How does a small protein grip a surface that is both oily and charged? This site on EIICBA-Glc, from Eubacteriales, mixes methionines and phenylalanines, which favor burial, with aspartates and glutamates, which need water or a polar partner. Every structure and binding outcome here is a model's prediction, and experiments might disagree.

The target, possibly one domain of the full protein: MLFFKKKKKDDAIEIKAYFEGTVLPLEKVNDPMFSDKLMGDGVAIEPDAGNLYAPVDGKVASIFDTKHAIGFVLDNGAEVLMHIGMDTVELNGEGFDLDVSVGDEVHAGELMGSIDLDFVKSKGKETVTPIVLTAMDEYKIEFVKTEGHVNIGDVLYKISK

The starting 63-residue minibinder: MTSREELLKKFLEQFIILEKAVKENPDSKGKKELYRFLAIMLASLTRKEFEELMKIAEEELKK

Modelled complex:
Amino acid sequence: MLFFKKKKKDDAIEIKAYFEGTVLPLEKVNDPMFSDKLMGDGVAIEPDAGNLYAPVDGKVASIFDTKHAIGFVLDNGAEVLMHIGMDTVELNGEGFDLDVSVGDEVHAGELMGSIDLDFVKSKGKETVTPIVLTAMDEYKIEFVKTEGHVNIGDVLYKISK
Amino acid sequence: MTSREELLKKFLEQFIILEKAVKENPDSKGKKELYRFLAIMLASLTRKEFEELMKIAEEELKK
Repeated sequence: MLFFKKKKKDDAIEIKAYFEGTVLPLEKVNDPMFSDKLMGDGVAIEPDAGNLYAPVDGKVASIFDTKHAIGFVLDNGAEVLMHIGMDTVELNGEGFDLDVSVGDEVHAGELMGSIDLDFVKSKGKETVTPIVLTAMDEYKIEFVKTEGHVNIGDVLYKISK
Repeated sequence: MTSREELLKKFLEQFIILEKAVKENPDSKGKKELYRFLAIMLASLTRKEFEELMKIAEEELKK
């Protein structure tokens, strides 16, 4: 022994709840871009509260000018897209207050900003927020929780090569 | 001229270029470029706009 073994790291990277709310299968999102899995697979959260937390340990790869879509790159090269609400590009960033910038490293459960859910709903927009693994040819997804209430830190799905 | 209509036209043209390139040469680099562009379209467009764009693209790609 070798009584001291190097811990073999699994490649699986956990995607965790980024809102407190209700997680649902991607198929139930009222948007064919997501429900037909055109961008890949994942889940969505219907938020109960507007504080937004990092879903993963990774790097912020993109923030769209209107702040409703955030891309992350993971240590294994996987890319994940969070799309906050539906048709929310039309809000032009109003109601979205992000505390992170492109290039920042984030850790799962870290506060990233807040979304004014009442304002978004007042403009007739849904707040359901998908998070999807894109470019899935190189990666595997394992679902952990796809229905029911979630708290920050709950694992939703895992990504491995 | 509307800036929104110009954006949709540019997205359609680029999407068709990328789809044809992947169909002719399905390599990893081309597929990654296509998926990254799809992510941009997904974030930039409303549901209605994306659906309309994909319908037009599908018709064009059948030619």

The binder meets the site with its second helix, a loop and its third helix. Each mutant is made from, and compared with, the best design so far, which we call the parent.

## Positions 35 and 40

Does Y35->K/I40->M outperform the parent? No, it is predicted to underperform. The parent's Y35 rests on target A135 and its I40 on target F64, but the mutant cannot be placed reliably. Lysine may suit a nonpolar contact poorly, though the flexible methionine could also be responsible.

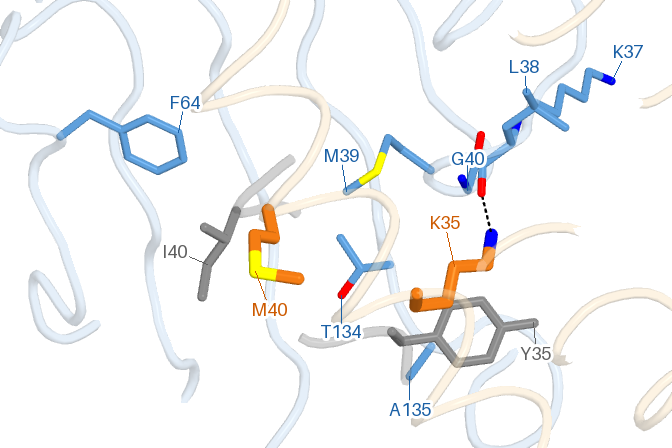
Y35->K/I40->M near target F64 and A135, with old side chains gray, new ones orange and target residues blue. In every panel, a dashed line is a polar contact in that particular model; the text counts only contacts that most of the models share.

## Positions 35 and 38

If we swap in Y35->A/L38->N, does the binder hold on any differently? Yes, it holds better in the model, and becomes the parent. A35 still reaches target A135, while N38 gives up leucine's contact with target M39. Binder L42 and F50 gain target L38, although L42 leaves target F34. Less bulk may let the helix settle differently, but we cannot credit either replacement alone.

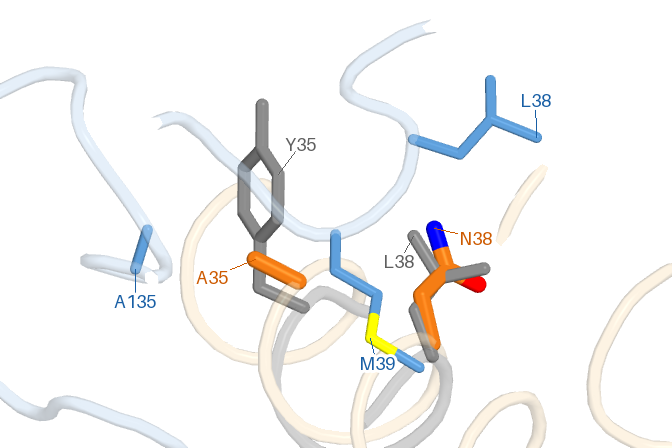
Y35->A/L38->N beside target L38, M39 and A135.

## The loop threonine

Is T46->K a stronger binder? No, it is predicted to be far weaker. T46 lies against target E90, so a positive charge looks attractive, yet no dependable complex emerges. Perhaps this loop needs threonine's compact shape more than an extra charge.

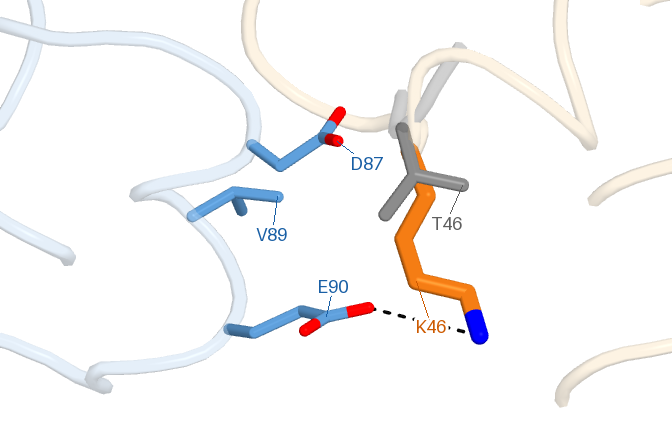
T46->K near target D87, V89 and E90.

## Along the third helix

Can we say that R47->E/E51->H outperforms the parent? No, its computed binding is far poorer, with no clear docking position. Consider what R47 does: it forms salt bridges with target D87 and E126, packs against D31 and D87, and hydrogen-bonds to the backbone of N30. Glutamate would put a negative charge among those acids. E51 has no steady contact, making position 47 the likelier cause.

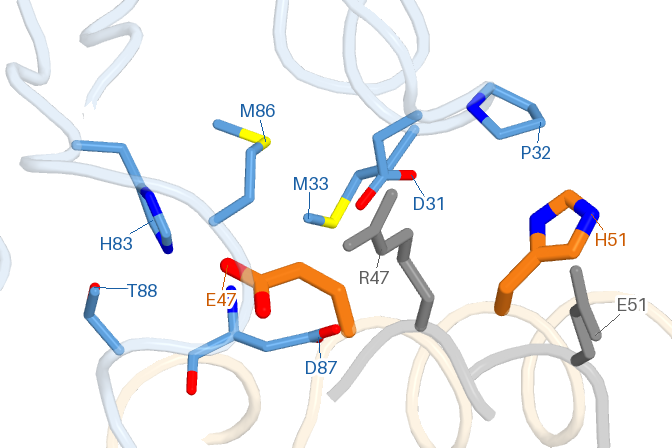
R47->E/E51->H near target D31, P32 and D87.

## Two arginines

Is R36->E/R47->W predicted to improve on the parent? No, it is a large step backward, and its placement is uncertain. Binder R36 pairs with target E79, which glutamate should repel. Tryptophan offers bulk at 47 but no charge for target D87 and E126. Either loss could matter.

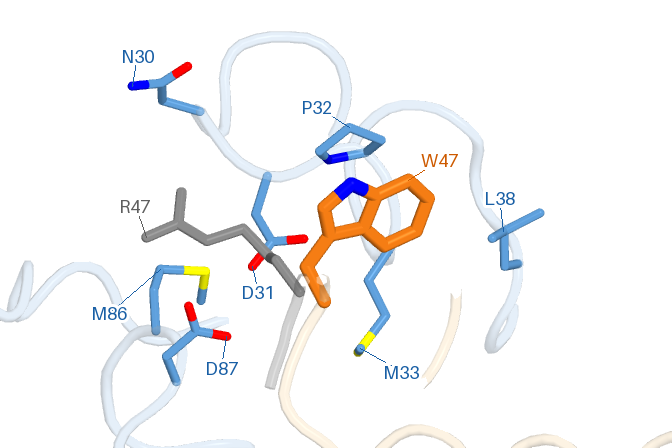
R47->W near target N30, D31 and D87.

## Two aromatic rings

Does L42->W/R47->Y beat the parent? No, it is predicted to bind less well, and the model cannot settle on an arrangement. L42 lies against target M33, L38 and M39, where tryptophan may be too large. Tyrosine can hydrogen-bond, but cannot reproduce the salt bridges of R47.

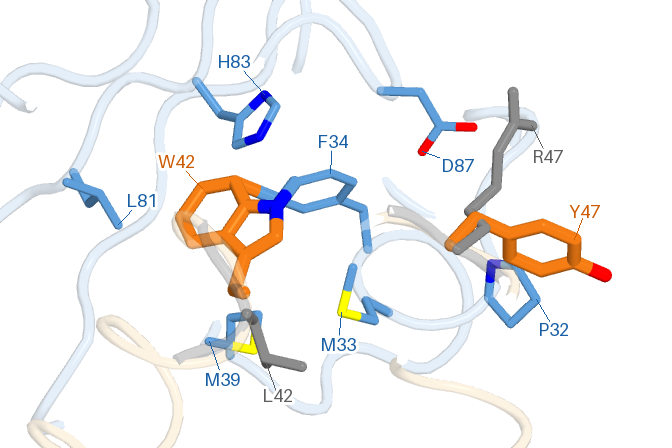
L42->W/R47->Y near target M33, M39 and D87.

## Position 42 alone

With L42->A, does the grip change? Yes, the predicted hold improves, and we keep this replacement. Alanine sheds the contacts with target M33 and L38 but retains M39, and a backbone hydrogen bond to target H83 appears. Binder N38 now touches target M39 too. The smaller side chain probably lets the helix come close enough for that bond.

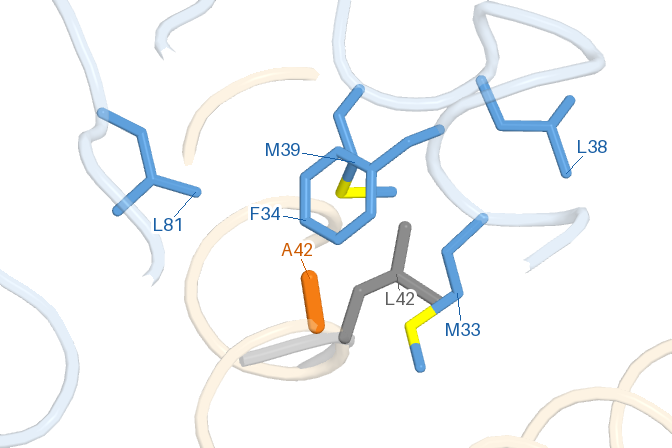
L42->A beside target M33, L38 and M39.

## Positions 28 and 43

Does S28->H/A43->Y bind more strongly? No, it is expected to be much weaker, with no trustworthy fit. S28 hydrogen-bonds to target E138. A43 sits against target F64 and makes a backbone hydrogen bond to H68. Where the backbone comes so close, tyrosine may have no room, though histidine's part is unresolved.

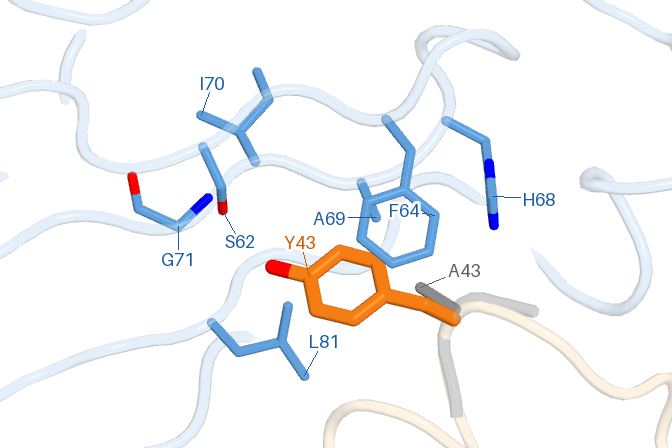
A43->Y near target F64, H68 and L81.

## Positions 32 and 42

Is it fair to say that K32->Q/A42->K outperforms the parent? No, the prediction is far worse and the binding geometry is unclear. Glutamine cannot keep the salt bridge between K32 and target E138. Lysine at 42 also brings a long, charged chain to where alanine meets target M39, plausibly obstructing the backbone bond to H83.

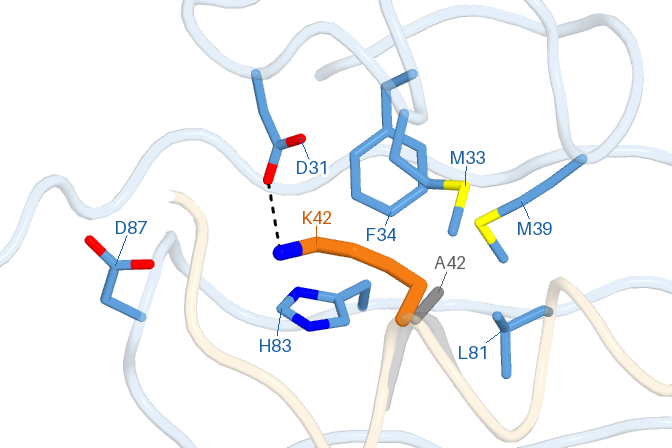
A42->K near target M33, M39 and H83.

## Neighboring charges

Would N38->D/A39->K be an improvement? No, the model marks it down heavily and cannot dock it with confidence. Binder N38 rests on target M39, while binder A39 only grazes target M39 and L81. Burying charges against these oily residues would cost them their water, a likely penalty for either replacement.

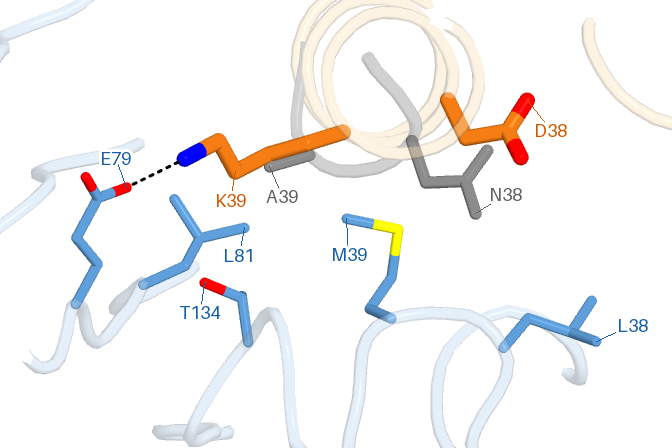
N38->D/A39->K near target L38, M39 and L81.

## Positions 28 and 38

Does S28->Y/N38->I do better than the parent? No, it is predicted to underperform. Y28 keeps the hydrogen bond to target E138 and adds packing against D137 and E138, while I38 still meets target M39. However, binder A42 loses its backbone bond to target H83, which may outweigh the added contact at the edge.

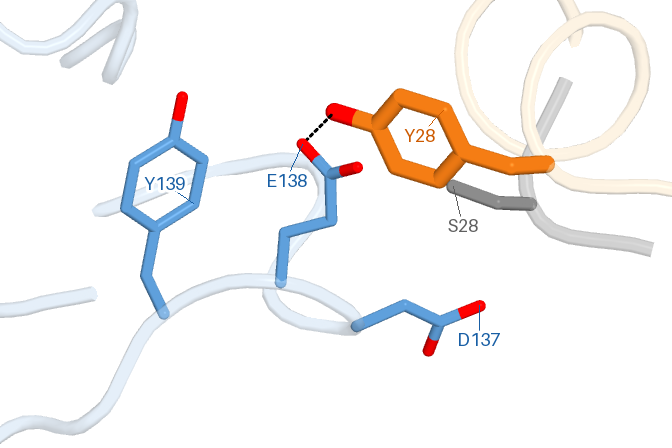
S28->Y beside target D137, E138 and Y139.

## Positions 43 and 45

If we introduce A43->I/L45->M, does the hold change? Yes, it loosens in the model. I43 keeps target F64 and the backbone bond to H68, and adds A69, L81 and H83. Position 45 only brushes target M33 and V89, before and after. Binder N38 gains a hydrogen bond to the backbone of target L38, while binder A35 loses target A135. These mixed changes do not clearly explain the decline.

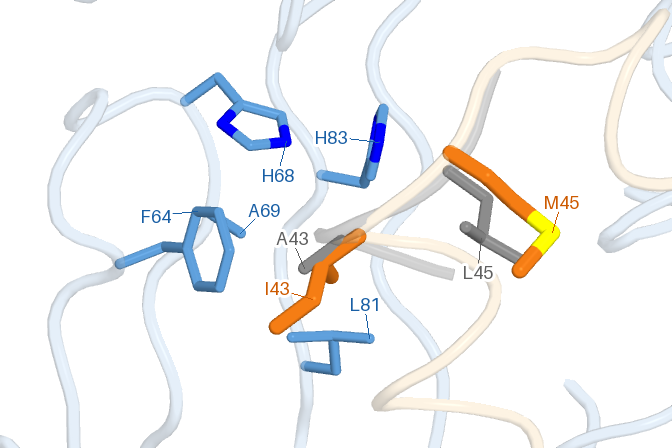
A43->I, from A43->I/L45->M, beside target F64, A69, L81 and H83.

## Position 43 alone

Is A43->V a stronger binder? Yes, it is predicted to be stronger, and becomes the parent. Valine reaches target F64, A69, L81 and H83, as isoleucine does, and keeps the backbone bond to H68. Binder A35 gains target M39, and N38 packs against target L38 and hydrogen-bonds to its backbone, although binder S28 releases target E138. Valine seems to fill space that alanine leaves empty.

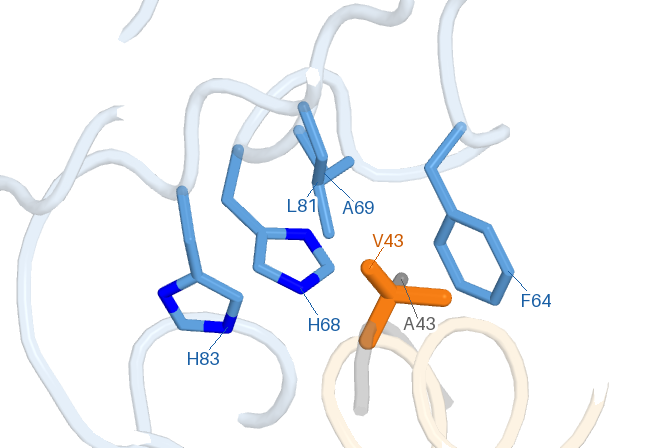
A43->V beside target F64, H68, A69, L81 and H83.

## Positions 32 and 38

Can we claim that K32->N/N38->K outperforms the parent? No, its modelled binding is far worse. N32 loses the salt bridge to target E138 and scarcely reaches A135. K38 loses asparagine's hydrogen bond and only skims target L38 and M39. Binder A35 and A39 also leave target M39, and F50 leaves target P32, suggesting that the whole interface loosens.

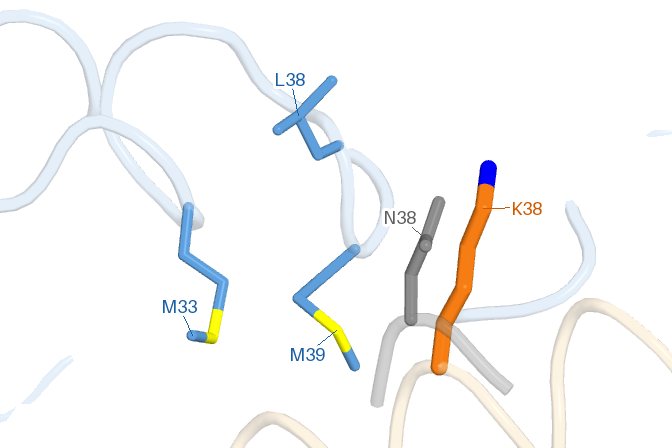
N38->K near target M33, L38 and M39.

## Branching at position 43

Does V43->L count as an improvement? No, it is a large predicted setback, with no reliable bound structure. Leucine is just one carbon larger, but it branches farther from the backbone. The pocket formed by target F64, A69, L81 and H83 apparently selects for shape as well as oiliness.

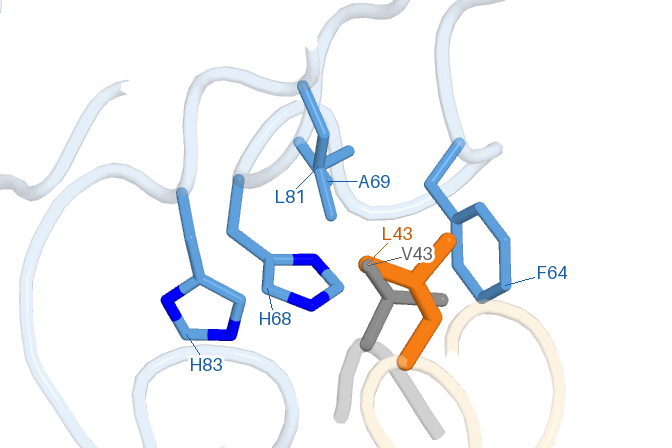
V43->L near target F64, A69, L81 and H83.

## Positions 31 and 50

Does K31->R/F50->W outperform the parent? Yes, it does in the prediction, and both replacements carry forward. K31 now hardly reaches target D137, whereas arginine forms a salt bridge with it, and binder S28 gains contact there too. W50 covers target P32, M33 and L38, just as phenylalanine does. The salt bridge is a plausible cause, but is not tested alone.

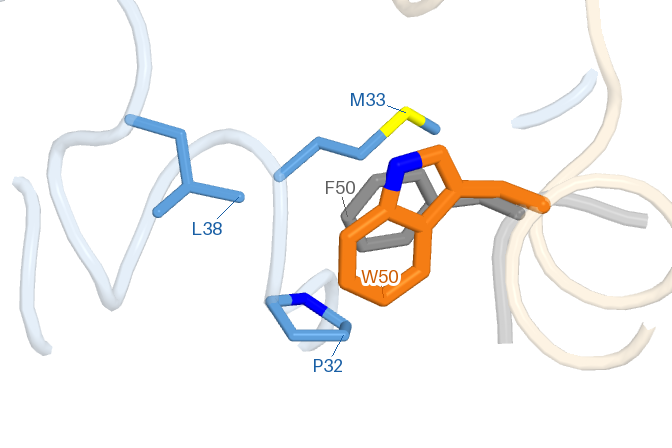
F50->W beside target P32, M33 and L38.

## Positions 42 and 51

Does A42->L/E51->D alter the grip? Yes, the computed hold is much poorer, and the binder's position becomes doubtful. A42 now packs against target M33 and M39 while bonding through its backbone to H83, whereas E51 only grazes target P32. Since leucine already fares worse than alanine at 42, crowding is the likelier explanation.

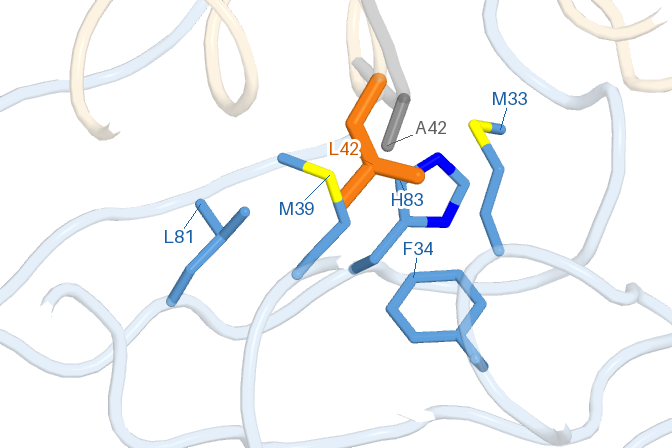
A42->L near target M33, M39 and H83.

## Positions 28 and 50

Is S28->R/W50->V a stronger binder? Yes, it is predicted to be stronger, and we keep both replacements. R28 packs against target D137, as serine does. V50 retains target M33 but gives up P32 and L38, while binder R47 gains target M86. Extra positive charge near an acidic edge may help, as may less bulk near R47, but the contacts do not decide it.

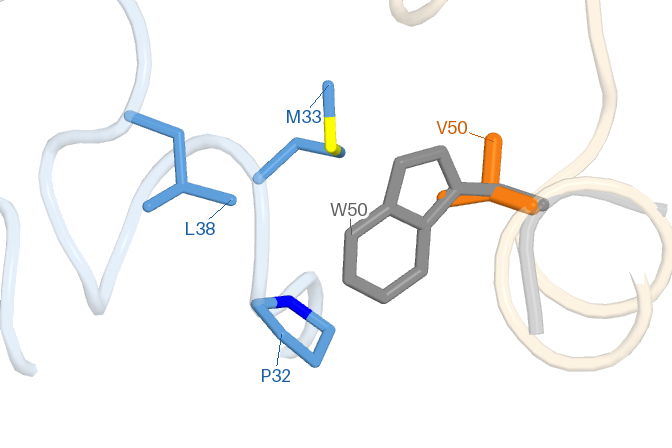
W50->V beside target P32, M33 and L38.

## What the target wants

That last mutant is the best overall, with a confidently modelled interface and far better predicted binding than the start. It carries S28->R/K31->R/Y35->A/L38->N/L42->A/A43->V/F50->V.

Its sequence: MTSREELLKKFLEQFIILEKAVKENPDRKGRKELARFNAIMAVSLTRKEVEELMKIAEEELKK

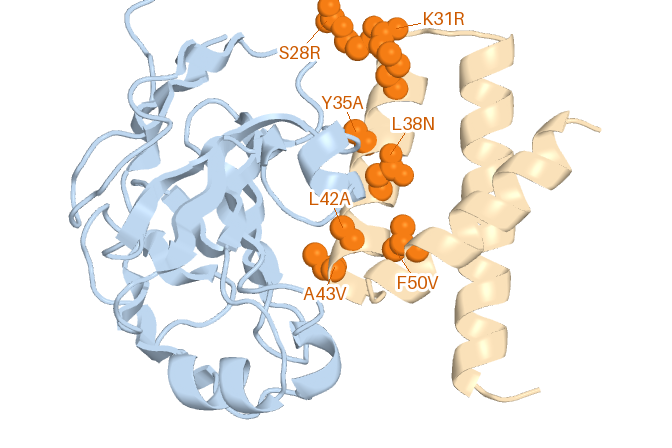
The final complex, with the target pale blue, the binder pale orange and side chains that differ from the start as orange spheres.

At the center, the predictions favor small side chains and a close backbone. Alanine at binder position 42 accompanies the backbone bond to target H83, and valine at 43 fits against target F64, A69 and L81. Alanines at 35 and 39 lie against target M39, with asparagine at 38 bonding to the backbone of target L38. Position 50 meets target M33 and needs no aromatic ring.

Around this center, they favor positive residues facing the target's acids: binder R47 at D87 and E126, R36 at E79, and R31 and R28 near D137. They also favor retaining binder K32 and T46. The support is clearest for positions 42, 43 and 46, where replacements are tested singly.

The predictions argue against bulk at 42, leucine or a ring at 43, lysine at 46, charges at 38 or 39, and giving up the arginine at 47.